# Editing a minibinder against an Ancylobacter tail assembly chaperone

The target is a tail assembly chaperone from Ancylobacter, possibly a single domain of it.

Target sequence: MKLSAIKVNTKAIEAGKWVDDIPEMGDLRLKVRGLGNSDFSRRYDELVQAIPRAERPNNRLTPDAQRKLTAQLYAETILLDWEGLSDDDGAPIAFSAEFAEQILADPEMRDFVFAVRHAAQQVAGESADAAKADGGN

Starting binder sequence: MKRVFTEAERPFLDFLAAALSGTGIKPALDRAIASEGGDESLAKFMFDEILEDYEEEFGVDLSDISFDDLKAA

Co-folded model of the target and the binder:
């Protein structure tokens, strides 16, 4: 394992990168940090601890609470930017973290949530693959 | 809506299958955590998300299953 390969992989996961060719998303491009970046797990634990016990029956969030937590978590720690998103008139929609959280929390926008997860998993997976290639030949 | 589970998600589906069968739970838990670089909080997030996706896709009630309960068992 080369030291420089470790540094590059960590940087992409932490700083994020643009992901294109997301399945079923056409020309949409997302700039995402990797799933498992240094802020993700810390923030997840914080958000879960803040949720009222009535919303955590049997040590598991209700579906509504989990969707809202995921939206906040992705908007704060994963999704950094987008390109290729437009309204019904074809006008570009500028990225904002507040609007991203609103979209991600909308139960009708589940495919967008899956797109963000896919992109963040790809960023994390590419870092692992680069480390493997350097170490395994 | 049709949910297509990925290869990155397979360790969590295997963990769910172990939980449902009542056998091999600890090894499947360990593999799921390892698949996320040993990050247990990330593994919990993924598993609880996949539980909800599975419930919705197949119309089953898994409300009594959670990462934390399986880990504590």
């Amino acid at each position: 394992m080369k030291l420089s390969a470790i540094k590059v992989n960590t940087k992409a996961i932490e700083a994020g990168k643009w992901v294109d060719d997301i399945p079923e998303m056409g020309d949409l491009r997302l700039k995402v940090r990797g799933l498992g970046n240094s802020d993700f797990s810390r923030r997840y634990d914080e958000l879960v601890q803040a949720i009222p016990r009535a919303e955590r029956p049997n040590n598991r969030l209700t579906p509504d609470a989990q969707r809202k937590l995921t939206a906040q978590l992705y908007a704060e720690t994963i999704l950094l930017d987008w390109e290729g998103l437009s309204d019904d008139d074809g006008a570009p929609i500028a990225f904002s973290a507040e609007f991203a959280e609103q979209i991600l929390a909308d139960p009708e926008m589940r495919d967008f949530v899956f797109a963000v997860r896919h992109a963040a998993q790809q960023v994390a997976g590419e870092s692992a693959d680069a480390a493997k290639a350097d170490g395994g030949n | 809506m049709k949910r297509v589970f990925t290869e990155a998600e397979r360790p969590f589906l295997d963990f769910l299958a172990a939980a449902l069968s009542g056998t091999g739970i600890k090894p499947a838990l360990d593999r799921a955590i390892a698949s996320e670089g040993g990050d247990e909080s990330l593994a919990k997030f993924m598993f609880d998300e996949i539980l909800e996706d599975y419930e919705e896709e197949f119309g089953v009630d898994l409300s009594d299953i959670s990462f934390d309960d399986l880990k504590a068992a």

Every structure and binding outcome here comes from computation rather than experiment.

## The central helix and its flanking loops

Is the E49Q/S63P/I65S variant predicted to bind better than, worse than or the same as the baseline (the best design so far, here the starting binder)?

Worse. Glu49, on the binder's central third helix, forms a salt bridge with the target's Arg117 and hydrogen bonds to its Gln66 and Thr70. Neutral Gln49 keeps only the Thr70 bond. In the following binder loop, positions 62 and 65 lose their backbone hydrogen bonds to the target's Arg60. Either loss could contribute.

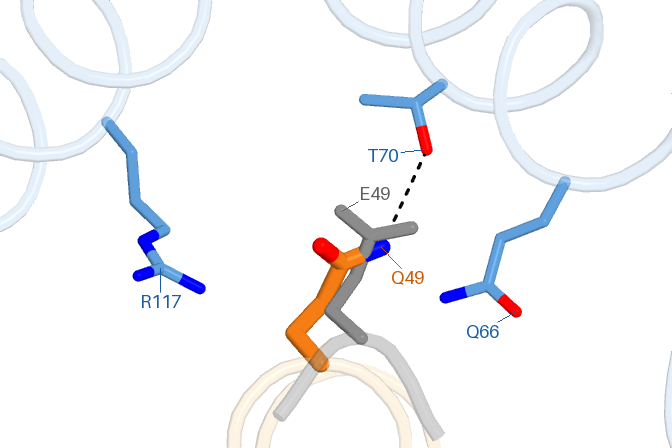
E49Q beside the target's Gln66, Thr70 and Arg117, with the old side chain in gray, the new one in orange and target residues in blue. Each close-up shows one of several predicted models, with close polar atoms joined by dashes; the discussion ignores those that don't recur across predictions.

Does R10K/F45Y/M46E weaken predicted binding?

No, it looks unaffected, so the baseline stays. The binder's Phe45 sits in a pocket formed by the target's Phe40, Tyr44, Thr70, Leu73 and Tyr74. Tyrosine keeps that packing and adds hydrogen bonds to Thr70 and Tyr74, suggesting that the pocket accepts a polar ring. The binder's Glu46 rests against the target's Leu35, while position 10 stays out of contact.

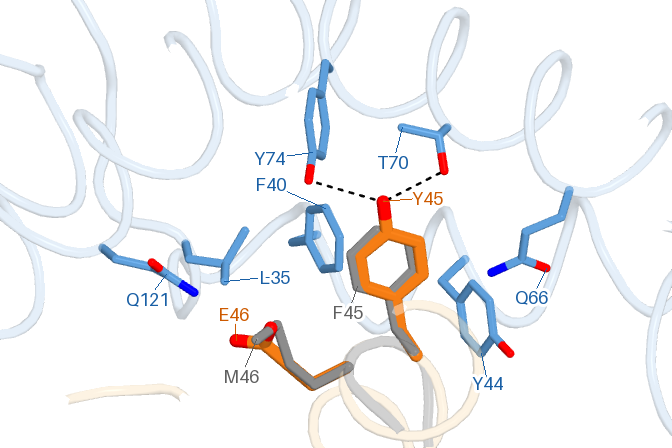
F45Y and M46E among the target's Leu35, Phe40, Tyr44, Thr70 and Tyr74.

What consequence does L51Y have for predicted binding?

It becomes much weaker. Leu51, on the binder's central helix, lies against the target's Arg60. Tyrosine still packs there and even adds a hydrogen bond, but the binder's Glu55 loses its salt bridge to that arginine and Ser66 loses its packing on it. The larger ring probably disturbs the way these neighbours hold Arg60.

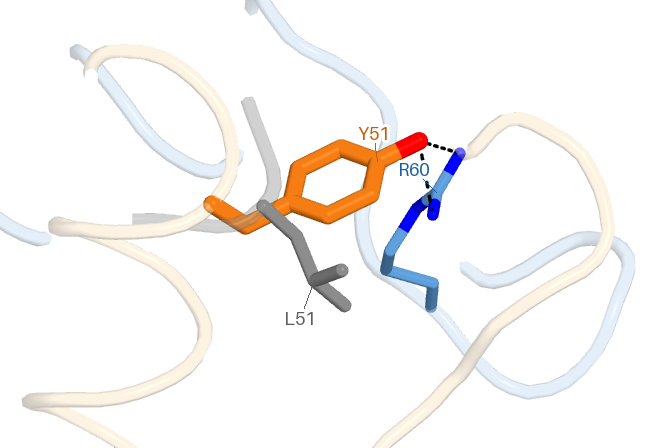
L51Y next to the target's Arg60.

Is D39Q/E52Q/D68E expected to bind better than the baseline, worse, or the same?

Worse. Asp39, in the binder loop before the central helix, hydrogen bonds to the target's Ser41, which glutamine only grazes. The binder's residue 52 shifts its packing from the target's Pro63 to Gln66, and residue 68 loses a faint contact with the target's Asn59. The cost cannot be assigned to one edit.

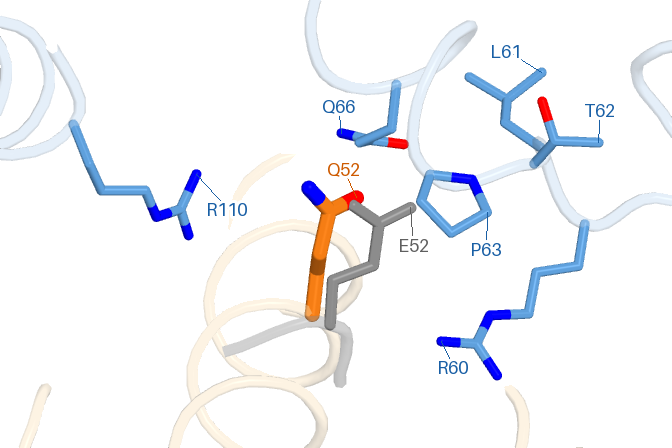
E52Q near the target's Arg60, Pro63, Gln66 and Arg110.

Does E52M/D64E/D69N weaken binding in the model?

No, it strengthens it, and this variant becomes the baseline. Where the binder's Glu52 packs only on the target's Pro63, methionine spreads across Pro63, Gln66 and Arg67. A flexible, nonpolar chain plausibly suits the proline ring and the carbon stems of its neighbours. Asn69, on the binder's fourth helix, keeps a hydrogen bond to the target's Asn59 and adds one to the Asn58 backbone, which the binder's Glu64 approaches only lightly. Both Met52 and Asn69 may help.

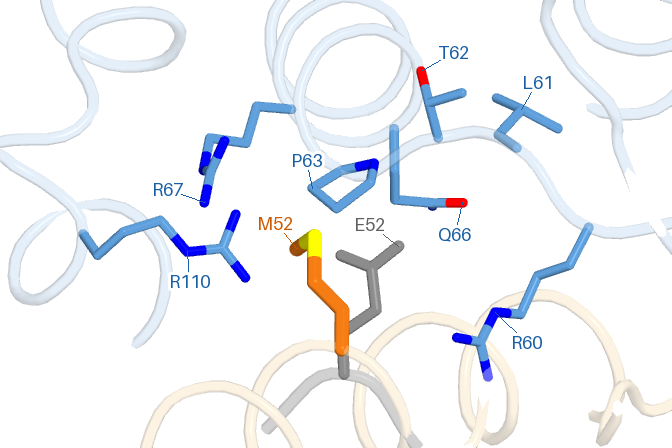
E52M beside the target's Pro63, Gln66 and Arg67.

## The aromatic pocket and its polar surroundings

What is the predicted consequence of E36Y/D39S/F45L?

Binding becomes much weaker. At binder position 45, leucine still meets the target's Phe40 and Tyr44 but no longer reaches Thr70, Leu73 or Tyr74. The binder's Ser39 also gives up the hydrogen bond to the target's Ser41. New contacts from the binder's Tyr36 to the target's Leu35 and Gln121 do not compensate. An underfilled pocket is a likely cause, though it is not isolated.

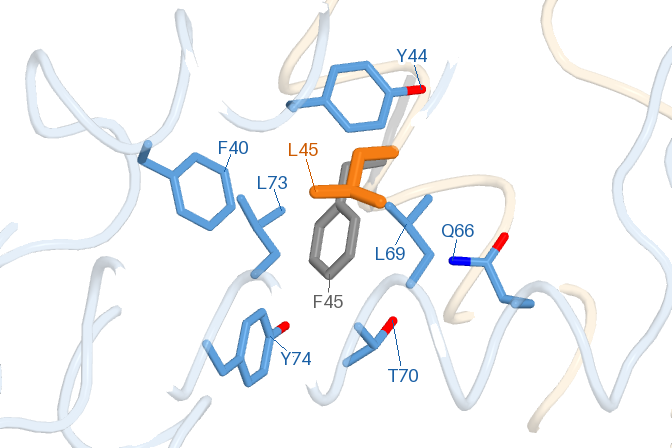
F45L among the target's Phe40, Tyr44, Thr70, Leu73 and Tyr74.

How does R3E/E49M/I65M compare with the baseline in predicted binding?

About the same, and it is not kept. The binder's Met49 retains packing on the target's Thr70 but loses glutamate's hydrogen bonds and its salt bridge, which in this baseline goes to Arg110. Near the binder's N-terminus, replacing Arg3 removes both packing on the target's Phe114 and a possible repulsion from Arg117. The binder's Met65 preserves the backbone bond to the target's Arg60. Gains and losses may cancel, but a charge at 49 appears dispensable here.

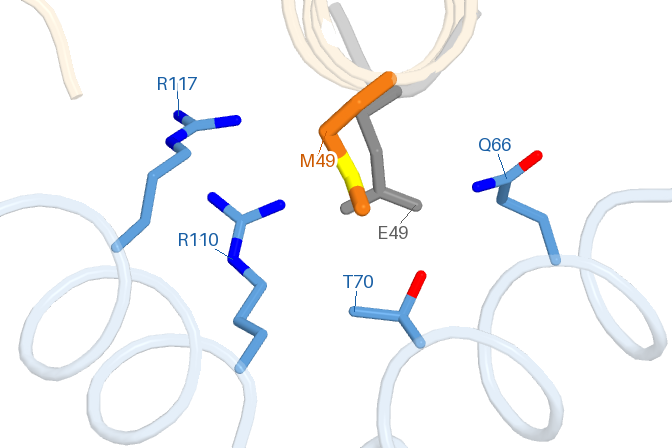
E49M near the target's Gln66, Thr70, Arg110 and Arg117.

Is M1R/D48L/S63R expected to weaken binding?

No, binding looks unaffected, and the baseline stands. The binder's Arg1 gains a salt bridge with the target's Asp111, and its Leu48 packs on the target's Arg60 as aspartate does. Arg63, in the binder loop, meets the target's Arg60 and Pro63 and hydrogen bonds to the Leu61 backbone. It also puts like charges close together, which may offset the added contacts.

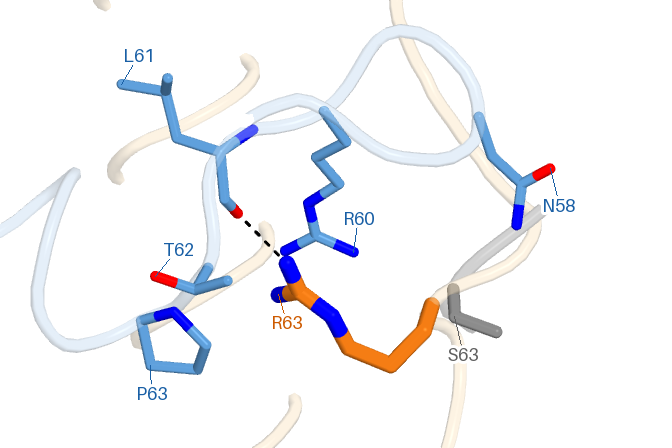
S63R beside the target's Asn58, Arg60, Leu61 and Pro63.

What consequence does R3E/F45Y/E49K have for modelled binding?

It becomes much weaker. The complex cannot be modelled with confidence, so there are no new contacts to interpret. R3E and F45Y have each appeared in a variant with little net effect, which casts suspicion on E49K. Lysine would put a positive charge near the target's Arg110 and Arg117, although the combination of edits could also be responsible.

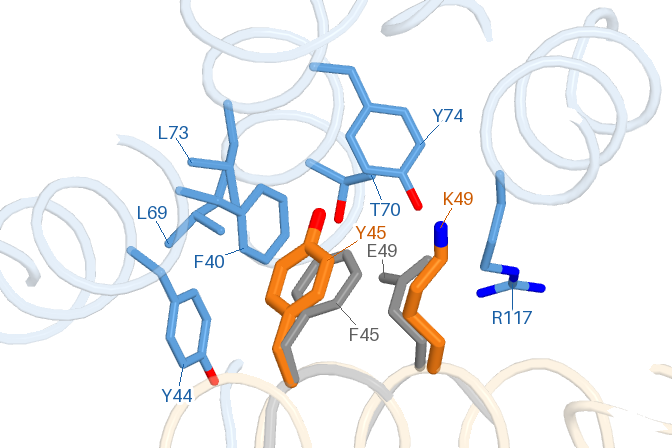
F45Y and E49K laid onto the baseline's pose, near the target's Phe40, Tyr44, Thr70, Tyr74 and Arg117.

Is D48A predicted to be better than the baseline, worse, or the same?

About the same, so aspartate stays. The binder's Asp48 packs on the target's Arg60, whereas alanine merely brushes the target's Tyr44 and Gln66. With leucine also tolerated in an earlier variant, this side chain seems to contribute little despite its place on the central helix.

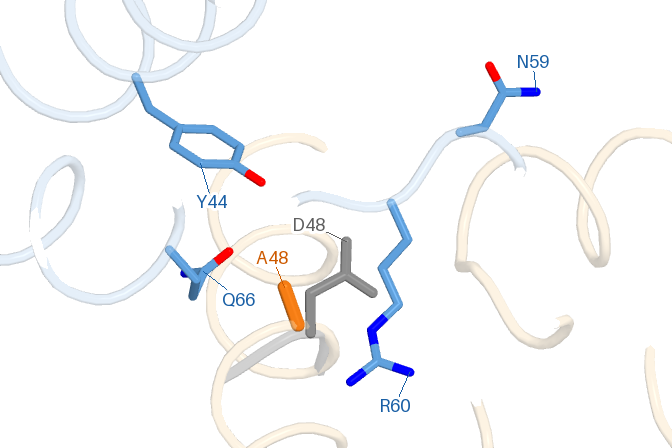
D48A near the target's Tyr44, Arg60 and Gln66.

Does F45H weaken predicted binding?

No, it strengthens it, and His45 joins the baseline. The binder's histidine keeps the packing on the target's Phe40, Tyr44, Thr70 and Tyr74, gives up Leu73, and adds a hydrogen bond to Tyr74. Because the edit is made alone, the gain belongs to it. Tyrosine also bonds to Tyr74, in a variant that shows no gain, so the advantage may lie in making that bond from a compact ring.

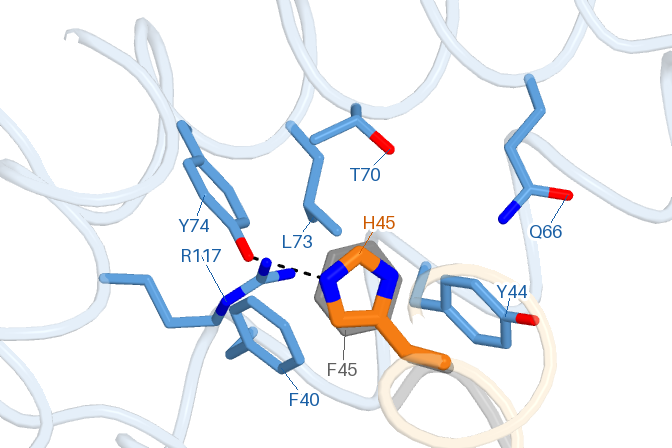
F45H among the target's Phe40, Tyr44, Thr70, Leu73 and Tyr74.

What does D48S/E57N/A73L do to predicted binding?

Very little, and the edits are set aside. Like alanine, the binder's Ser48 leaves the target's Arg60 and only skims Tyr44 and Gln66. Binder positions 57 and 73 have no lasting contact with the target before or after. The result again suggests that position 48 is permissive.

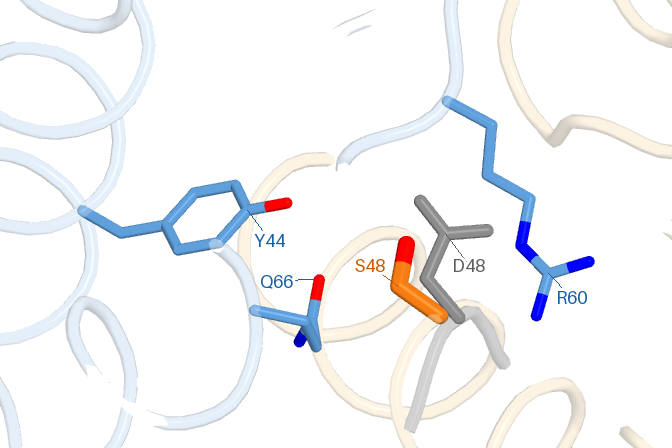
D48S near the target's Tyr44, Arg60 and Gln66.

Is K44R/H45F/N69D modelled to bind better than, worse than or the same as the baseline?

Worse. The binder's Arg44 packs on the target's Tyr44 just as lysine does, and the other edits restore starting residues. The binder's Phe45 regains the target's Leu73 but loses the hydrogen bond to Tyr74, while its Asp69 loses the bond to the target's Asn58 backbone. This agrees with the earlier preference for histidine, without showing how much position 69 matters.

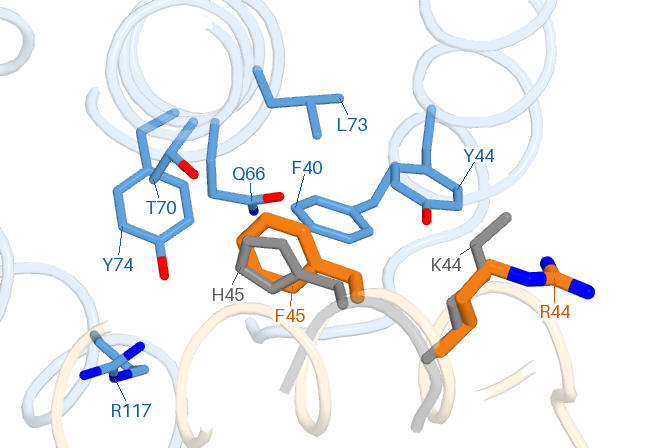
H45F and K44R beside the target's Phe40, Tyr44, Leu73 and Tyr74.

## The Pro63 patch, the arginines and the binder's scaffold

Does M46A/M52F/S66G weaken computed binding?

Yes, greatly. The binder's Phe52 touches the target's Pro63 and Arg110 but abandons Gln66 and Arg67, perhaps because a rigid ring cannot follow the surface as methionine does. The binder's Ala46 loses packing on the target's Arg117, and its Gly66 loses a hydrogen bond to the target's Asn58 backbone and most contact with Arg60. Even the unedited His45 loses its bond to the target's Tyr74, so the damage may be widely shared.

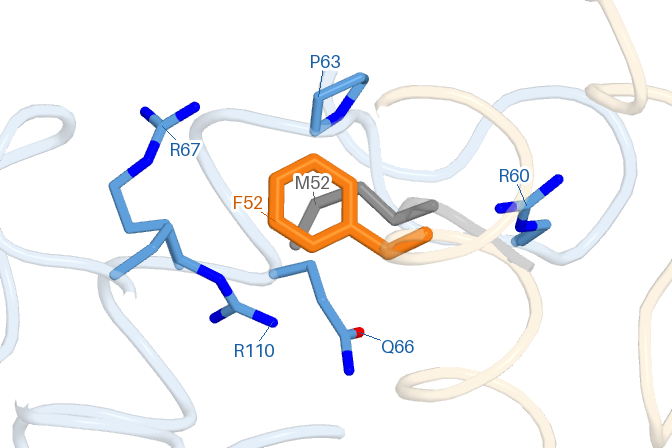
M52F near the target's Pro63, Gln66, Arg67 and Arg110.

What consequence is predicted for K44V/D53A/E55W?

Binding becomes much weaker. On the binder's central helix, Asp53 pairs with the target's Arg110 and packs on Phe114, while Glu55 pairs with the target's Arg60. Alanine makes no lasting contact, and tryptophan packs on the target's Pro63 instead. The binder's Val44 also scarcely reaches the target's Tyr44. Stripping acidic partners from an arginine-rich surface is a plausible explanation, though the edits are not tested separately.

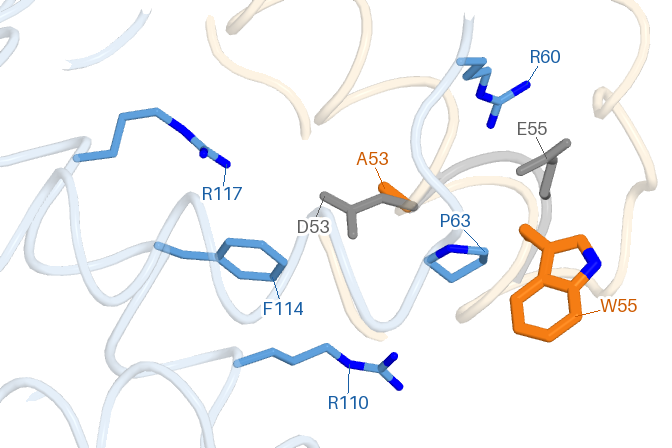
D53A and E55W near the target's Arg60, Pro63, Arg110 and Phe114.

Is L20K/I50V/F58Y predicted to bind better than the baseline, worse, or the same?

Better, and it becomes the baseline. None of these binder positions, 20 on the first helix and 50 and 58 on the central one, touches the target steadily before or after. The binder's Lys44 gains a hydrogen bond to the target's Tyr44, while several contacts with Arg60 disappear. The contacts do not explain the gain, which might reflect a change in the binder's own packing.

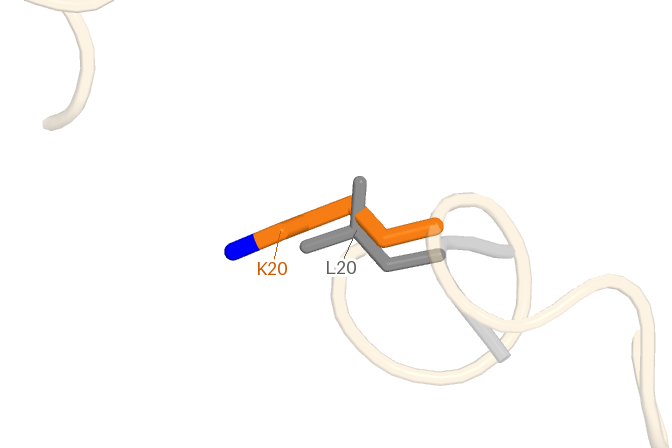
L20K, with no target residue close enough to be drawn.

Does M52S weaken predicted binding?

Yes, greatly. The binder's Met52 covers the target's Pro63, Gln66 and Arg67, whereas serine only grazes Arg60 and Gln66. The target's Arg110 also loses its salt bridges to the binder's Glu49 and Asp53, pairing with Glu56 instead. This lone edit shows that position 52 matters in the model, probably because it needs a long side chain to cover the patch.

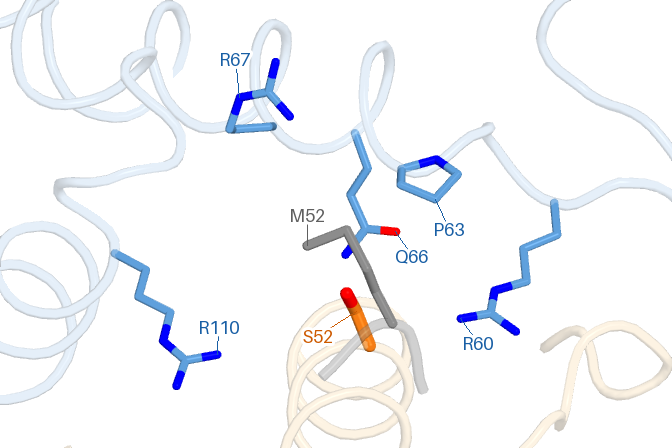
M52S near the target's Arg60, Pro63, Gln66, Arg67 and Arg110.

## What this target wants from a binder

The best design carries E52M/D64E/D69N, F45H and L20K/I50V/F58Y. It has a confidently modelled interface and is predicted to bind far better than the starting binder.

Final binder sequence: MKRVFTEAERPFLDFLAAAKSGTGIKPALDRAIASEGGDESLAKHMFDEVLMDYEEEYGVDLSEISFDNLKAA

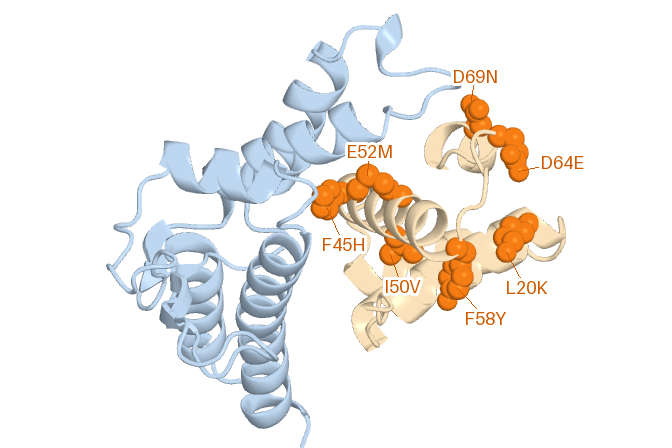
The whole final complex, with the target in pale blue, the binder in pale orange and side chains that differ from the start as orange spheres.

The predictions favor a central binder helix anchored at positions 45 and 52, the sites best supported by single edits. Position 45 suits a ring, preferably histidine, that packs among the target's Phe40, Tyr44, Thr70 and Tyr74 and hydrogen bonds to Tyr74. Position 52 suits a long, flexible, nonpolar side chain such as methionine, lying across the target's Pro63, Gln66 and Arg67. Between them, binder position 51 does better with leucine than tyrosine against the target's Arg60.

With less certainty, the predictions favor keeping the binder's acidic Asp53 and Glu55 opposite the target's Arg110 and Arg60. The same holds for the binder's Asp39 beside the target's Ser41, and its Ser66 and Asn69 beside the target's Asn58 and Asn59. Binder position 49 accepts glutamate or, in one combination, methionine, and position 48 tolerates varied side chains.

The clearest things to avoid are serine at binder position 52 and tyrosine at 51. Leucine at 45, lysine at 49 and phenylalanine or glutamine at 52 are also suspect, though each appears only alongside other edits. Added contacts alone do not ensure stronger predicted binding, and edits away from the interface can still improve it.